# Nanobody substitutions against a DUF192 domain-containing protein

The nanobody covers a mixed surface on a DUF192 domain-containing protein from Betaproteobacteria, where loops bearing histidines and aromatic side chains lie beside helical and strand residues.

Target: MTSKANTIIHDSTGQALVTKLRHADSYFTRLRGLIGSPPLALQEGILISPCKQVHTHFMKYSIDVVFLDKHLTVINKIEAMPPWRVSSYVAVARYVLELPAYTAQDLEPADQLRLETR

Starting nanobody: EVQLVESGGGLVQPGGSLRLSCAASDYTFSTYAMGWYRQAPGKGREFVAAIRVSGSTYYADSVKGRFTISRDNSKNTVYLQMNSLRAEDTAVYYCAALDEDTGAVPYWGQGTQVTVSS

Predicted structure:
């Protein structure tokens, strides 16, 4: 079994956005998820695949939501998405990265992210 | 592949009642929370009601006490009983499948029109 990547790097700055990455994909058993869980800590994130749209119903805290294409290029973001919302449908997205609120402040559309294993 | 098909919309007088149904084609229906949303002309889509896998229910303030969401997992169907209808309830009503773990919204119905008019 190969280890999954646990780190996401913002290419243009070299900064690690996430060092404790959780993967939520259709192939594996789902994570417990954000709903009913403590807020994501700094350095944590959830990468959902495939995903083009998210909701925050049943949540008690805001999160940052980043839509990514198949190359992990930033399409757009929602900063501090409050509970009880549903995002727009982003047709070209293949991934959504969920982060602690205000963690995606420096991300802009067309920015490149990469996955690493550490 | 999951299809969600709403039915039960129509024209009704103020104070009247309608029951909406949303039938899912996927055997995994019971693993999703289900939600009802509505969109009036010229407005954004708004949350109406949700029911979790556990059976816990949630309502927008504007419909509490008048609308009741329920689900029948043996029929892969979620319902919205709408009582004491008002003109402001006029909208296209949509059902959605809501992933409780990740926040993904993988599926929407195509909508059913509800018109409350004298």
């Amino acid at each position: 079994m190969t280890s999954k990547a646990n780190t996401i790097i913002h290419d243009s700055t070299g900064q690690a956005l996430v060092t404790k990455l959780r993967h939520a994909d259709s192939y594996f058993t789902r994570l417990r998820g954000l709903i009913g869980s403590p807020p994501l800590a700094l350095q944590e994130g959830i990468l959902i695949s495939p995903c083009k749209q998210v909701h925050t119903h049943f949540m008690k805290y805001s999160i940052d939501v980043v839509f990514l294409d198949k190359h992990l290029t930033v399409i757009n973001k929602i900063e501090a998405m409050p509970p009880w919302r549903v995002s727009s449908y982003v047709a070209v997205a293949r991934y959504v990265l969920e982060l602690p609120a205000y963690t995606a402040q420096d991300l802009e559309p067309a920015d490149q992210l990469r996955l690493e294993t550490r | 592949e999951v299809q969600l098909v709403e039915s039960g919309g129509g024209l009704v007088q103020p104070g009247g009642s309608l029951r909406l149904s949303c039938a899912a084609s996927d055997y995994t229906f019971s693993t999703y929370a289900m939600g009802w949303y509505r969109q009036a002309p010229g407005k954004g889509r708004e949350f109406v009601a949700a029911i979790r896998v556990s059976g816990s229910t949630y309502y927008a303030d504007s419909v509490k006490g008048r609308f009741t969401i329920s689900r029948d997992n043996s029929k892969n169907t979620v319902y919205l009983q709408m009582n004491s209808l008002r003109a402001e309830d006029t909208a296209v009503y949509y059902c959605a499948a809501l992933d409780e773990d990740t926040g993904a919204v993988p599926y929407w119905g195509q909508g059913t029109q509800v018109t409350v008019s004298s």

Numbering is sequential along each chain, not by an antibody scheme. All structures are models, and their effects on binding are computed rather than measured. Each design alters the reference, the best nanobody so far, which changes only when a substitution improves on it.

## p.Gly103His

Gly103, in the nanobody's CDR3, shares a backbone hydrogen bond with target His55. With p.Gly103His, the nanobody is predicted to bind about as before. Histidine keeps that bond, touches target His55 and Met59, and hydrogen-bonds to target Glu98. These gains may merely offset the loss of glycine's flexibility.

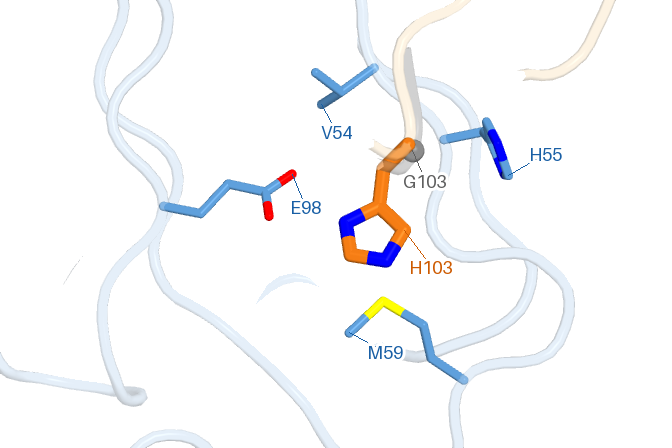
p.Gly103His near target His55, Met59 and Glu98, with the old side chain gray, the new one orange and target residues blue. Throughout, dashed lines are the polar contacts of just the one model drawn; a bond that most other predictions lack is treated as absent in the text.

## p.Ala33Asp

Ala33, in CDR1, rests against target Phe58. Set against the reference, p.Ala33Asp is far inferior in predicted binding. No reliable complex emerges, possibly because burying a charge against an aromatic ring is costly.

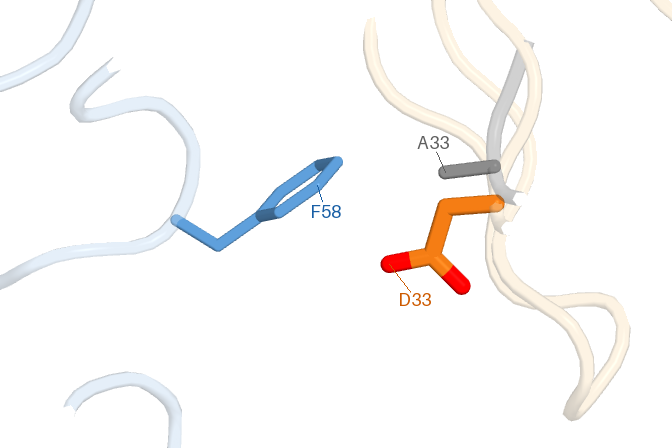
p.Ala33Asp beside target Phe58.

## p.Arg52Leu

Arg52, in CDR2, also lies against target Phe58. If you make p.Arg52Leu, predicted binding drops sharply. The nanobody's placement becomes uncertain. Leucine may be unable to reproduce the way arginine's long, flat-tipped side chain meets a ring.

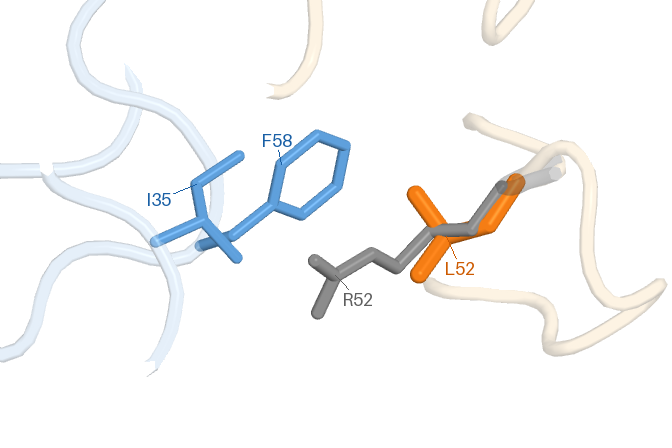
p.Arg52Leu near target Ile35 and Phe58.

## p.Asp99Asn

Asp99, in CDR3, forms a salt bridge with target Arg30 and a backbone hydrogen bond to target His55. Neutralizing it with p.Asp99Asn hardly moves predicted binding.

The salt bridge goes, but the His55 bond stays. Asparagine touches target Thr29 and bonds to the backbone of target Ser26 and Phe28, while nanobody Thr31 and Tyr32 gain contacts nearby. These interactions may compensate for the lost charge pair.

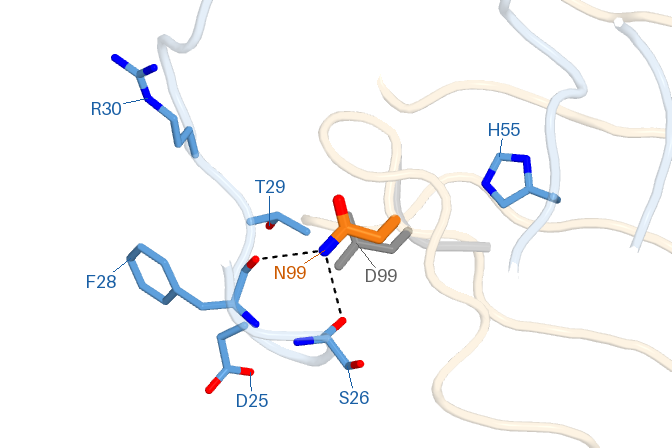
p.Asp99Asn near target Ser26, Phe28, Thr29, Arg30 and His55.

## p.Ala104Pro

Ala104, in CDR3, only grazes target Cys51, Gln53, Val54 and His55. Carrying p.Ala104Pro, the nanobody is expected to bind much less readily. There is no dependable model of the complex. Proline's rigid ring may distort a stretch whose neighbors on both sides bond to the target's backbone.

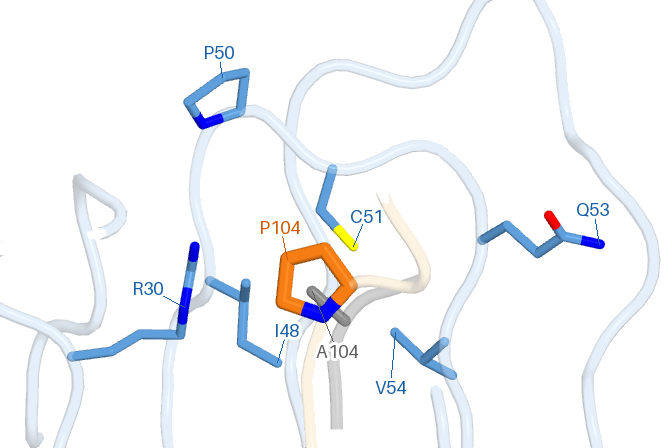
p.Ala104Pro near target Cys51, Gln53 and Val54.

## p.Leu98Asn

Leu98, in CDR3, sits against target His55. The p.Leu98Asn variant falls far below the reference in modelled binding. Its docking is unresolved, and a polar amide is probably a poor replacement for leucine's nonpolar surface.

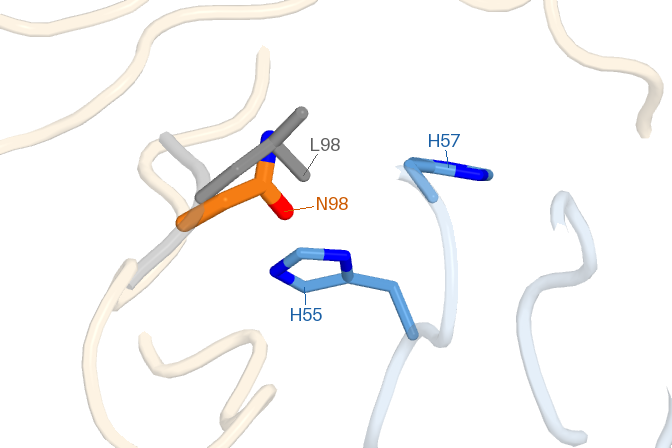
p.Leu98Asn near target His55 and His57.

## p.Gly103Ser

Nanobody Gly103 meets target His55 through backbone alone. Make p.Gly103Ser, and predicted binding goes down. Serine preserves the bond, touches His55 and hydrogen-bonds to target Glu98. Its contacts are less extensive than histidine's and may not repay the cost of replacing glycine.

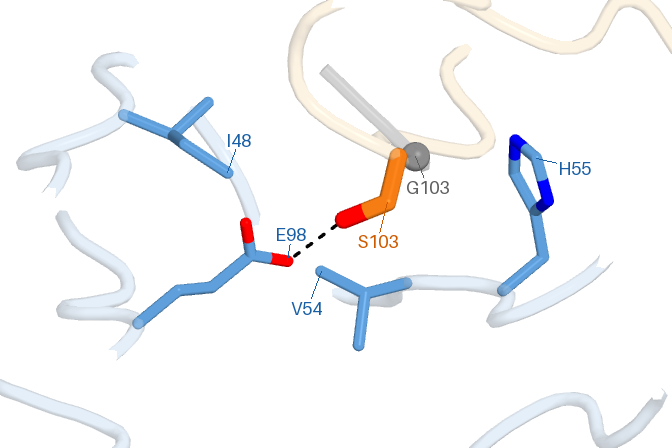
p.Gly103Ser near target His55 and Glu98.

## p.Arg52Tyr

Here an aromatic residue replaces nanobody Arg52 against target Phe58. The substitution, p.Arg52Tyr, impairs predicted binding. Tyrosine still touches Phe58, but nanobody Ala33 no longer does, although nanobody Asp101 gains contacts with target Leu31 and Gly33. The new ring may disturb the fit around Phe58.

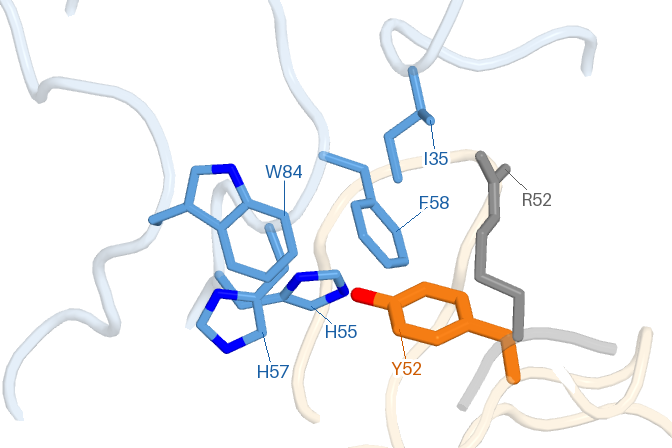
p.Arg52Tyr near target His57, Phe58 and Trp84.

## p.Ala104Asn

Nanobody Ala104 makes only glancing contact with the target loop around Cys51. With p.Ala104Asn, the nanobody is predicted to bind more readily, and this design becomes the reference.

Asparagine nestles against target Ile48 and Cys51 and hydrogen-bonds to the backbone of target Pro50. It seems long enough to fill unused space while supplying a polar partner for the loop.

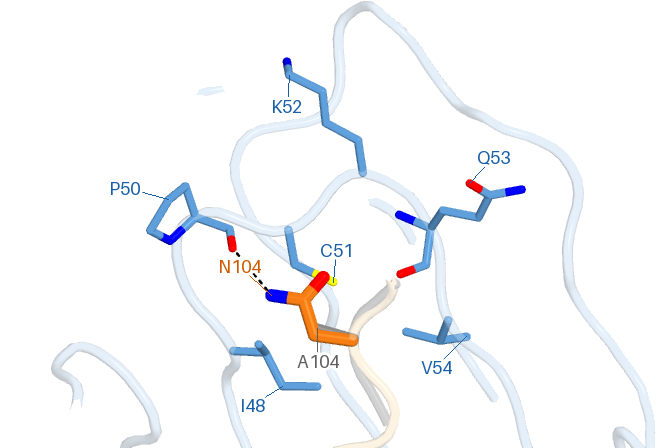
p.Ala104Asn near target Ile48, Pro50 and Cys51.

## p.Gly103Ala

This design adds a methyl group to nanobody Gly103, the backbone partner of target His55. Against the reference, p.Gly103Ala is far inferior in computed binding. The backbone bond survives, with nothing added. Any side chain here may carry a cost, which histidine and serine can at least partly repay by bonding to target Glu98.

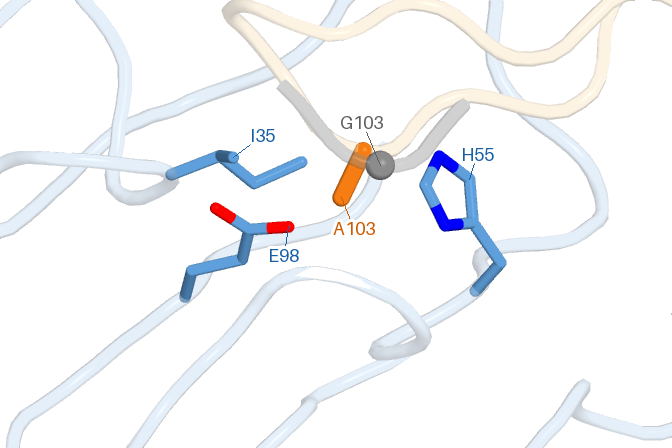
p.Gly103Ala near target His55 and Glu98.

## p.Leu98Tyr

Nanobody Leu98 presents an aliphatic surface to target His55. If you make p.Leu98Tyr, predicted binding falls steeply. The modelling finds no convincing arrangement. Together with the asparagine result, this suggests a site that needs both leucine's size and its nonpolar character.

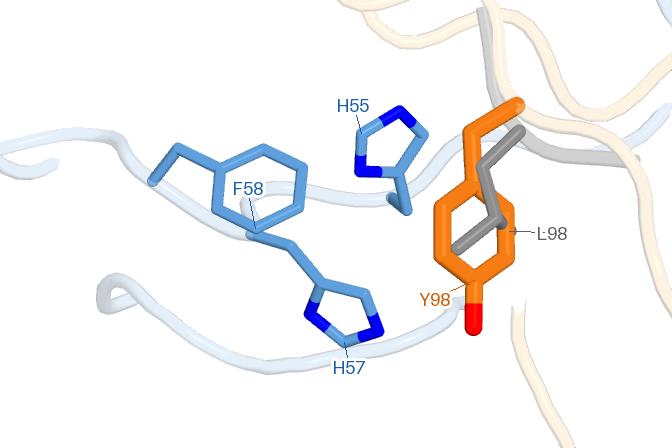
p.Leu98Tyr near target His55, His57 and Phe58.

## p.Val105Ile

Val105, in CDR3, pairs its backbone with target Gln53 and lies against target Gln53, Val54 and His55. Lengthening it with p.Val105Ile improves predicted binding, so the substitution joins Asn104 in the reference. Isoleucine keeps all those contacts and also reaches target Val86, probably extending the hydrophobic packing while preserving valine's branched shape.

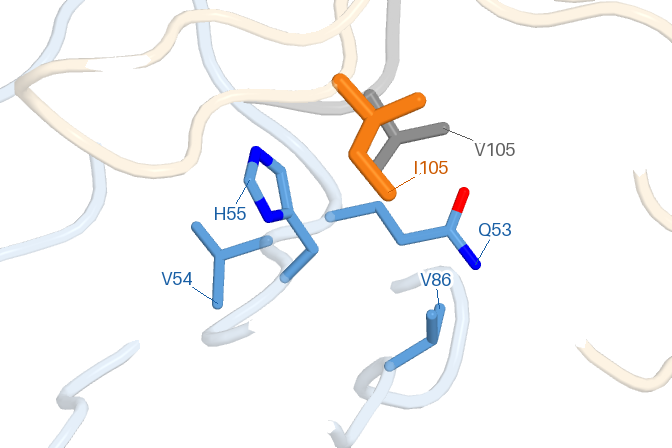
p.Val105Ile near target Gln53, Val54, His55 and Val86.

## p.Ala33Val

Nanobody Ala33 touches target Phe58 with a very small side chain. Given p.Ala33Val, the nanobody is expected to bind far less readily. Valine still contacts Phe58, so the contacts alone do not explain the loss. Since aspartate also fares badly, room here may be limited.

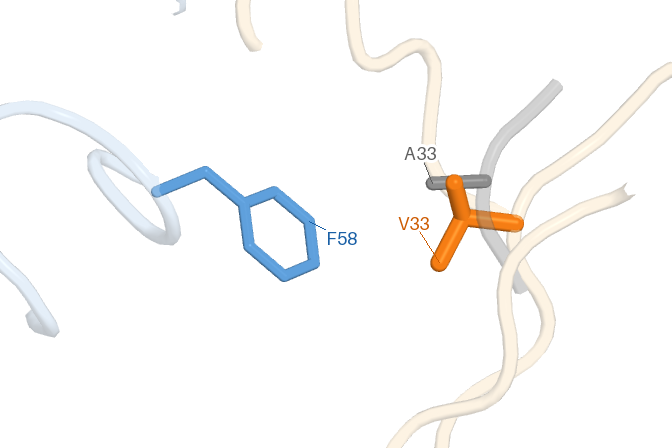
p.Ala33Val beside target Phe58.

## p.Asn104Ser

Nanobody Asn104 touches target Ile48 and Cys51 and bonds to the backbone of target Pro50. The p.Asn104Ser variant proves far inferior to the reference in predicted binding. Serine only brushes this region and loses the bond, though nanobody Ala50 gains contact with target Phe58. Polarity without sufficient reach appears inadequate.

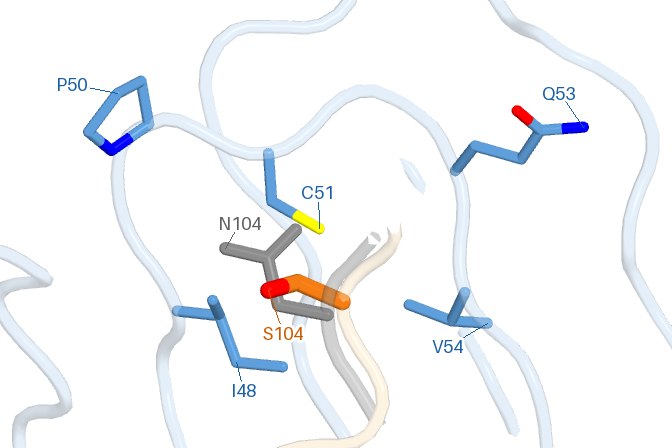
p.Asn104Ser near target Ile48, Pro50 and Cys51.

## p.Asp101Tyr

Asp101, in CDR3, rests on target Leu34. Make p.Asp101Tyr, and predicted binding goes up. This design becomes the reference.

Tyrosine lies instead against target Gly33, Ser37 and Ile46. In CDR1, nanobody Thr28 and Thr31 gain contact with target Tyr27, and Thr31 hydrogen-bonds to target Arg30. A broad ring probably suits this uncharged patch better than a carboxylate, and the CDR1 contacts may contribute too.

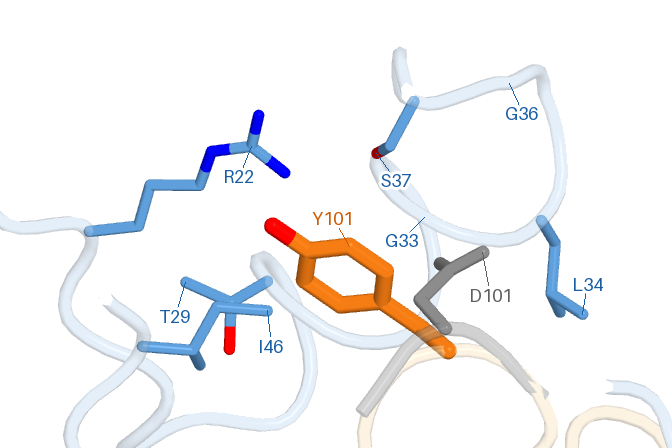
p.Asp101Tyr near target Gly33, Leu34, Ser37 and Ile46.

## p.Glu100Leu

Glu100, in CDR3, touches two hydrophobic target residues, Leu34 and Phe58. Replacing it through p.Glu100Leu severely impairs predicted binding. Leucine keeps only Phe58, and nanobody Thr28 and Thr31 lose their new contacts. Glutamate's length may help seat the loops, so hydrophobic neighbors need not call for a hydrophobic residue.

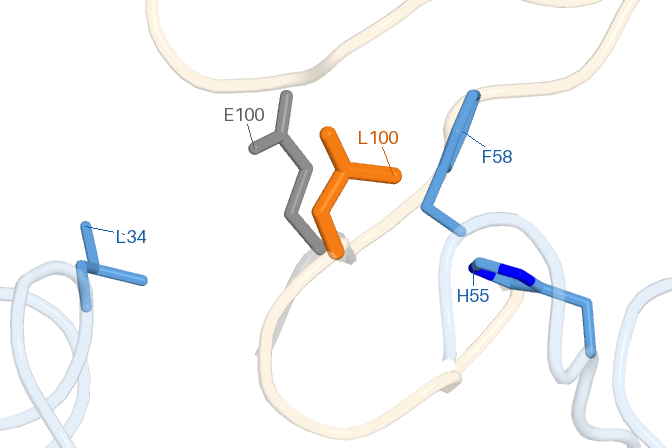
p.Glu100Leu near target Leu34 and Phe58.

## p.Arg52Tyr with Tyr101, Asn104 and Ile105

Nanobody Arg52 still lies against target Phe58 in the current reference. With p.Arg52Tyr in this background, the nanobody is predicted to bind much less readily. Tyrosine retains Phe58, but nanobody Ile105 loses target Val86. The ring may shift the whole nanobody, disturbing a contact made by another loop.

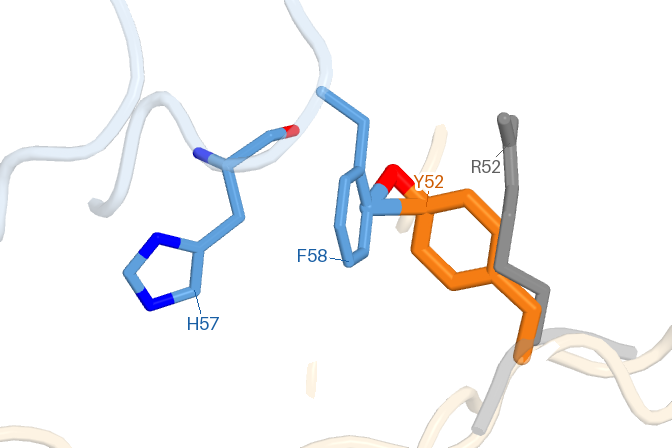
p.Arg52Tyr near target His57 and Phe58.

## p.Thr102Tyr

Thr102, in CDR3, touches target Ile48. In predicted binding, p.Thr102Tyr is about level with the reference and is not retained.

Tyrosine keeps Ile48, spreads across target Ala24, Thr29, Gly33 and Ile46, and bonds to the Thr29 backbone. Nanobody Tyr101 gains a bond to the backbone of target Pro38 but loses Ile46, so the two rings may compete for one patch.

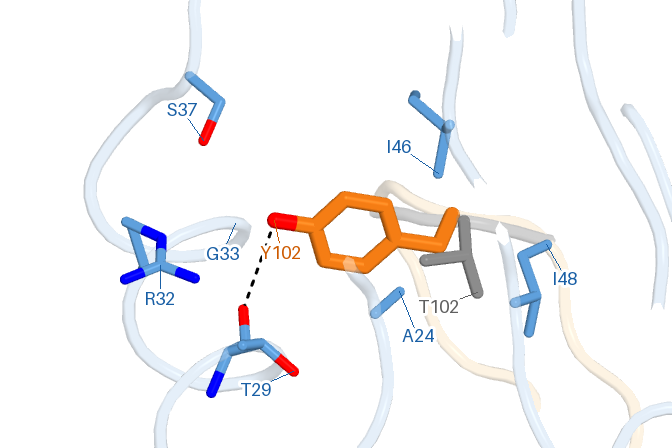
p.Thr102Tyr near target Ala24, Thr29, Gly33, Ile46 and Ile48.

## p.Tyr101Trp

Nanobody Tyr101 covers target Gly33, Ser37 and Ile46. If you make p.Tyr101Trp, predicted binding stays roughly put, and tyrosine remains. Tryptophan keeps those contacts, adds target Ala24 and Thr29, and hydrogen-bonds to Ser37. Tyrosine may already capture most of what a ring offers here.

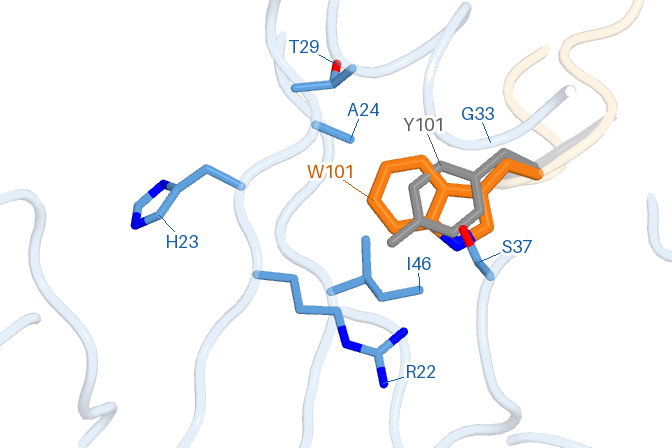
p.Tyr101Trp near target Ala24, Thr29, Gly33, Ser37 and Ile46.

## The resulting nanobody

The best design combines p.Asp101Tyr, p.Ala104Asn and p.Val105Ile, all in CDR3. Its interface is modelled with confidence, and its predicted binding is far better than that of the starting nanobody.

Final nanobody: EVQLVESGGGLVQPGGSLRLSCAASDYTFSTYAMGWYRQAPGKGREFVAAIRVSGSTYYADSVKGRFTISRDNSKNTVYLQMNSLRAEDTAVYYCAALDEYTGNIPYWGQGTQVTVSS

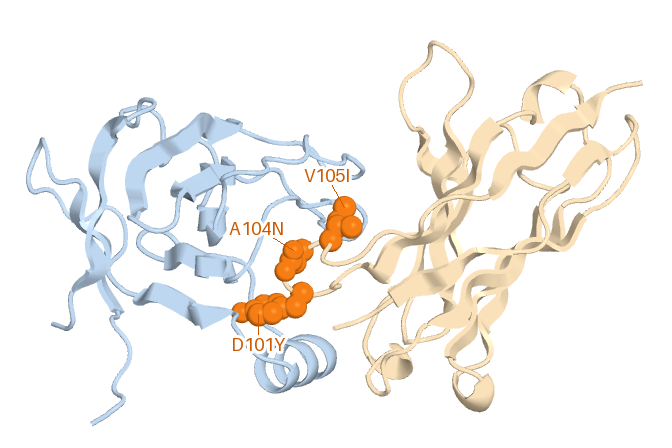
The whole final complex, with the target pale blue, the nanobody pale orange and the side chains that differ from the start as orange spheres.

## What the predictions favor

The predictions favor keeping CDR3 anchored to target Gln53 and His55 through the backbones of nanobody Asp99, Gly103 and Ile105. Nanobody Tyr37 and Trp108 hydrogen-bond to target His57 and Gln53 respectively, and nanobody Phe47 and Tyr58 meet target Trp84, though these positions are untested.

Around that core, they favor an aromatic residue at nanobody position 101 over target Gly33, Ser37 and Ile46, asparagine at 104 reaching the target Pro50 backbone, and isoleucine at 105 reaching target Val86. Target Phe58 is best served by the nanobody's original Ala33, Arg52 and Glu100, and target His55 by its Leu98. The charge at nanobody position 99 appears dispensable.

In the nanobody, avoid enlarging Ala33, replacing Arg52 or Glu100 with the hydrophobic residues tried, or making Leu98 polar or aromatic. Avoid alanine or serine at 103 and proline or serine at 104. Histidine at 103, tyrosine at 102 and tryptophan at 101 are tolerated, but their extra contacts bring no clear predicted gain.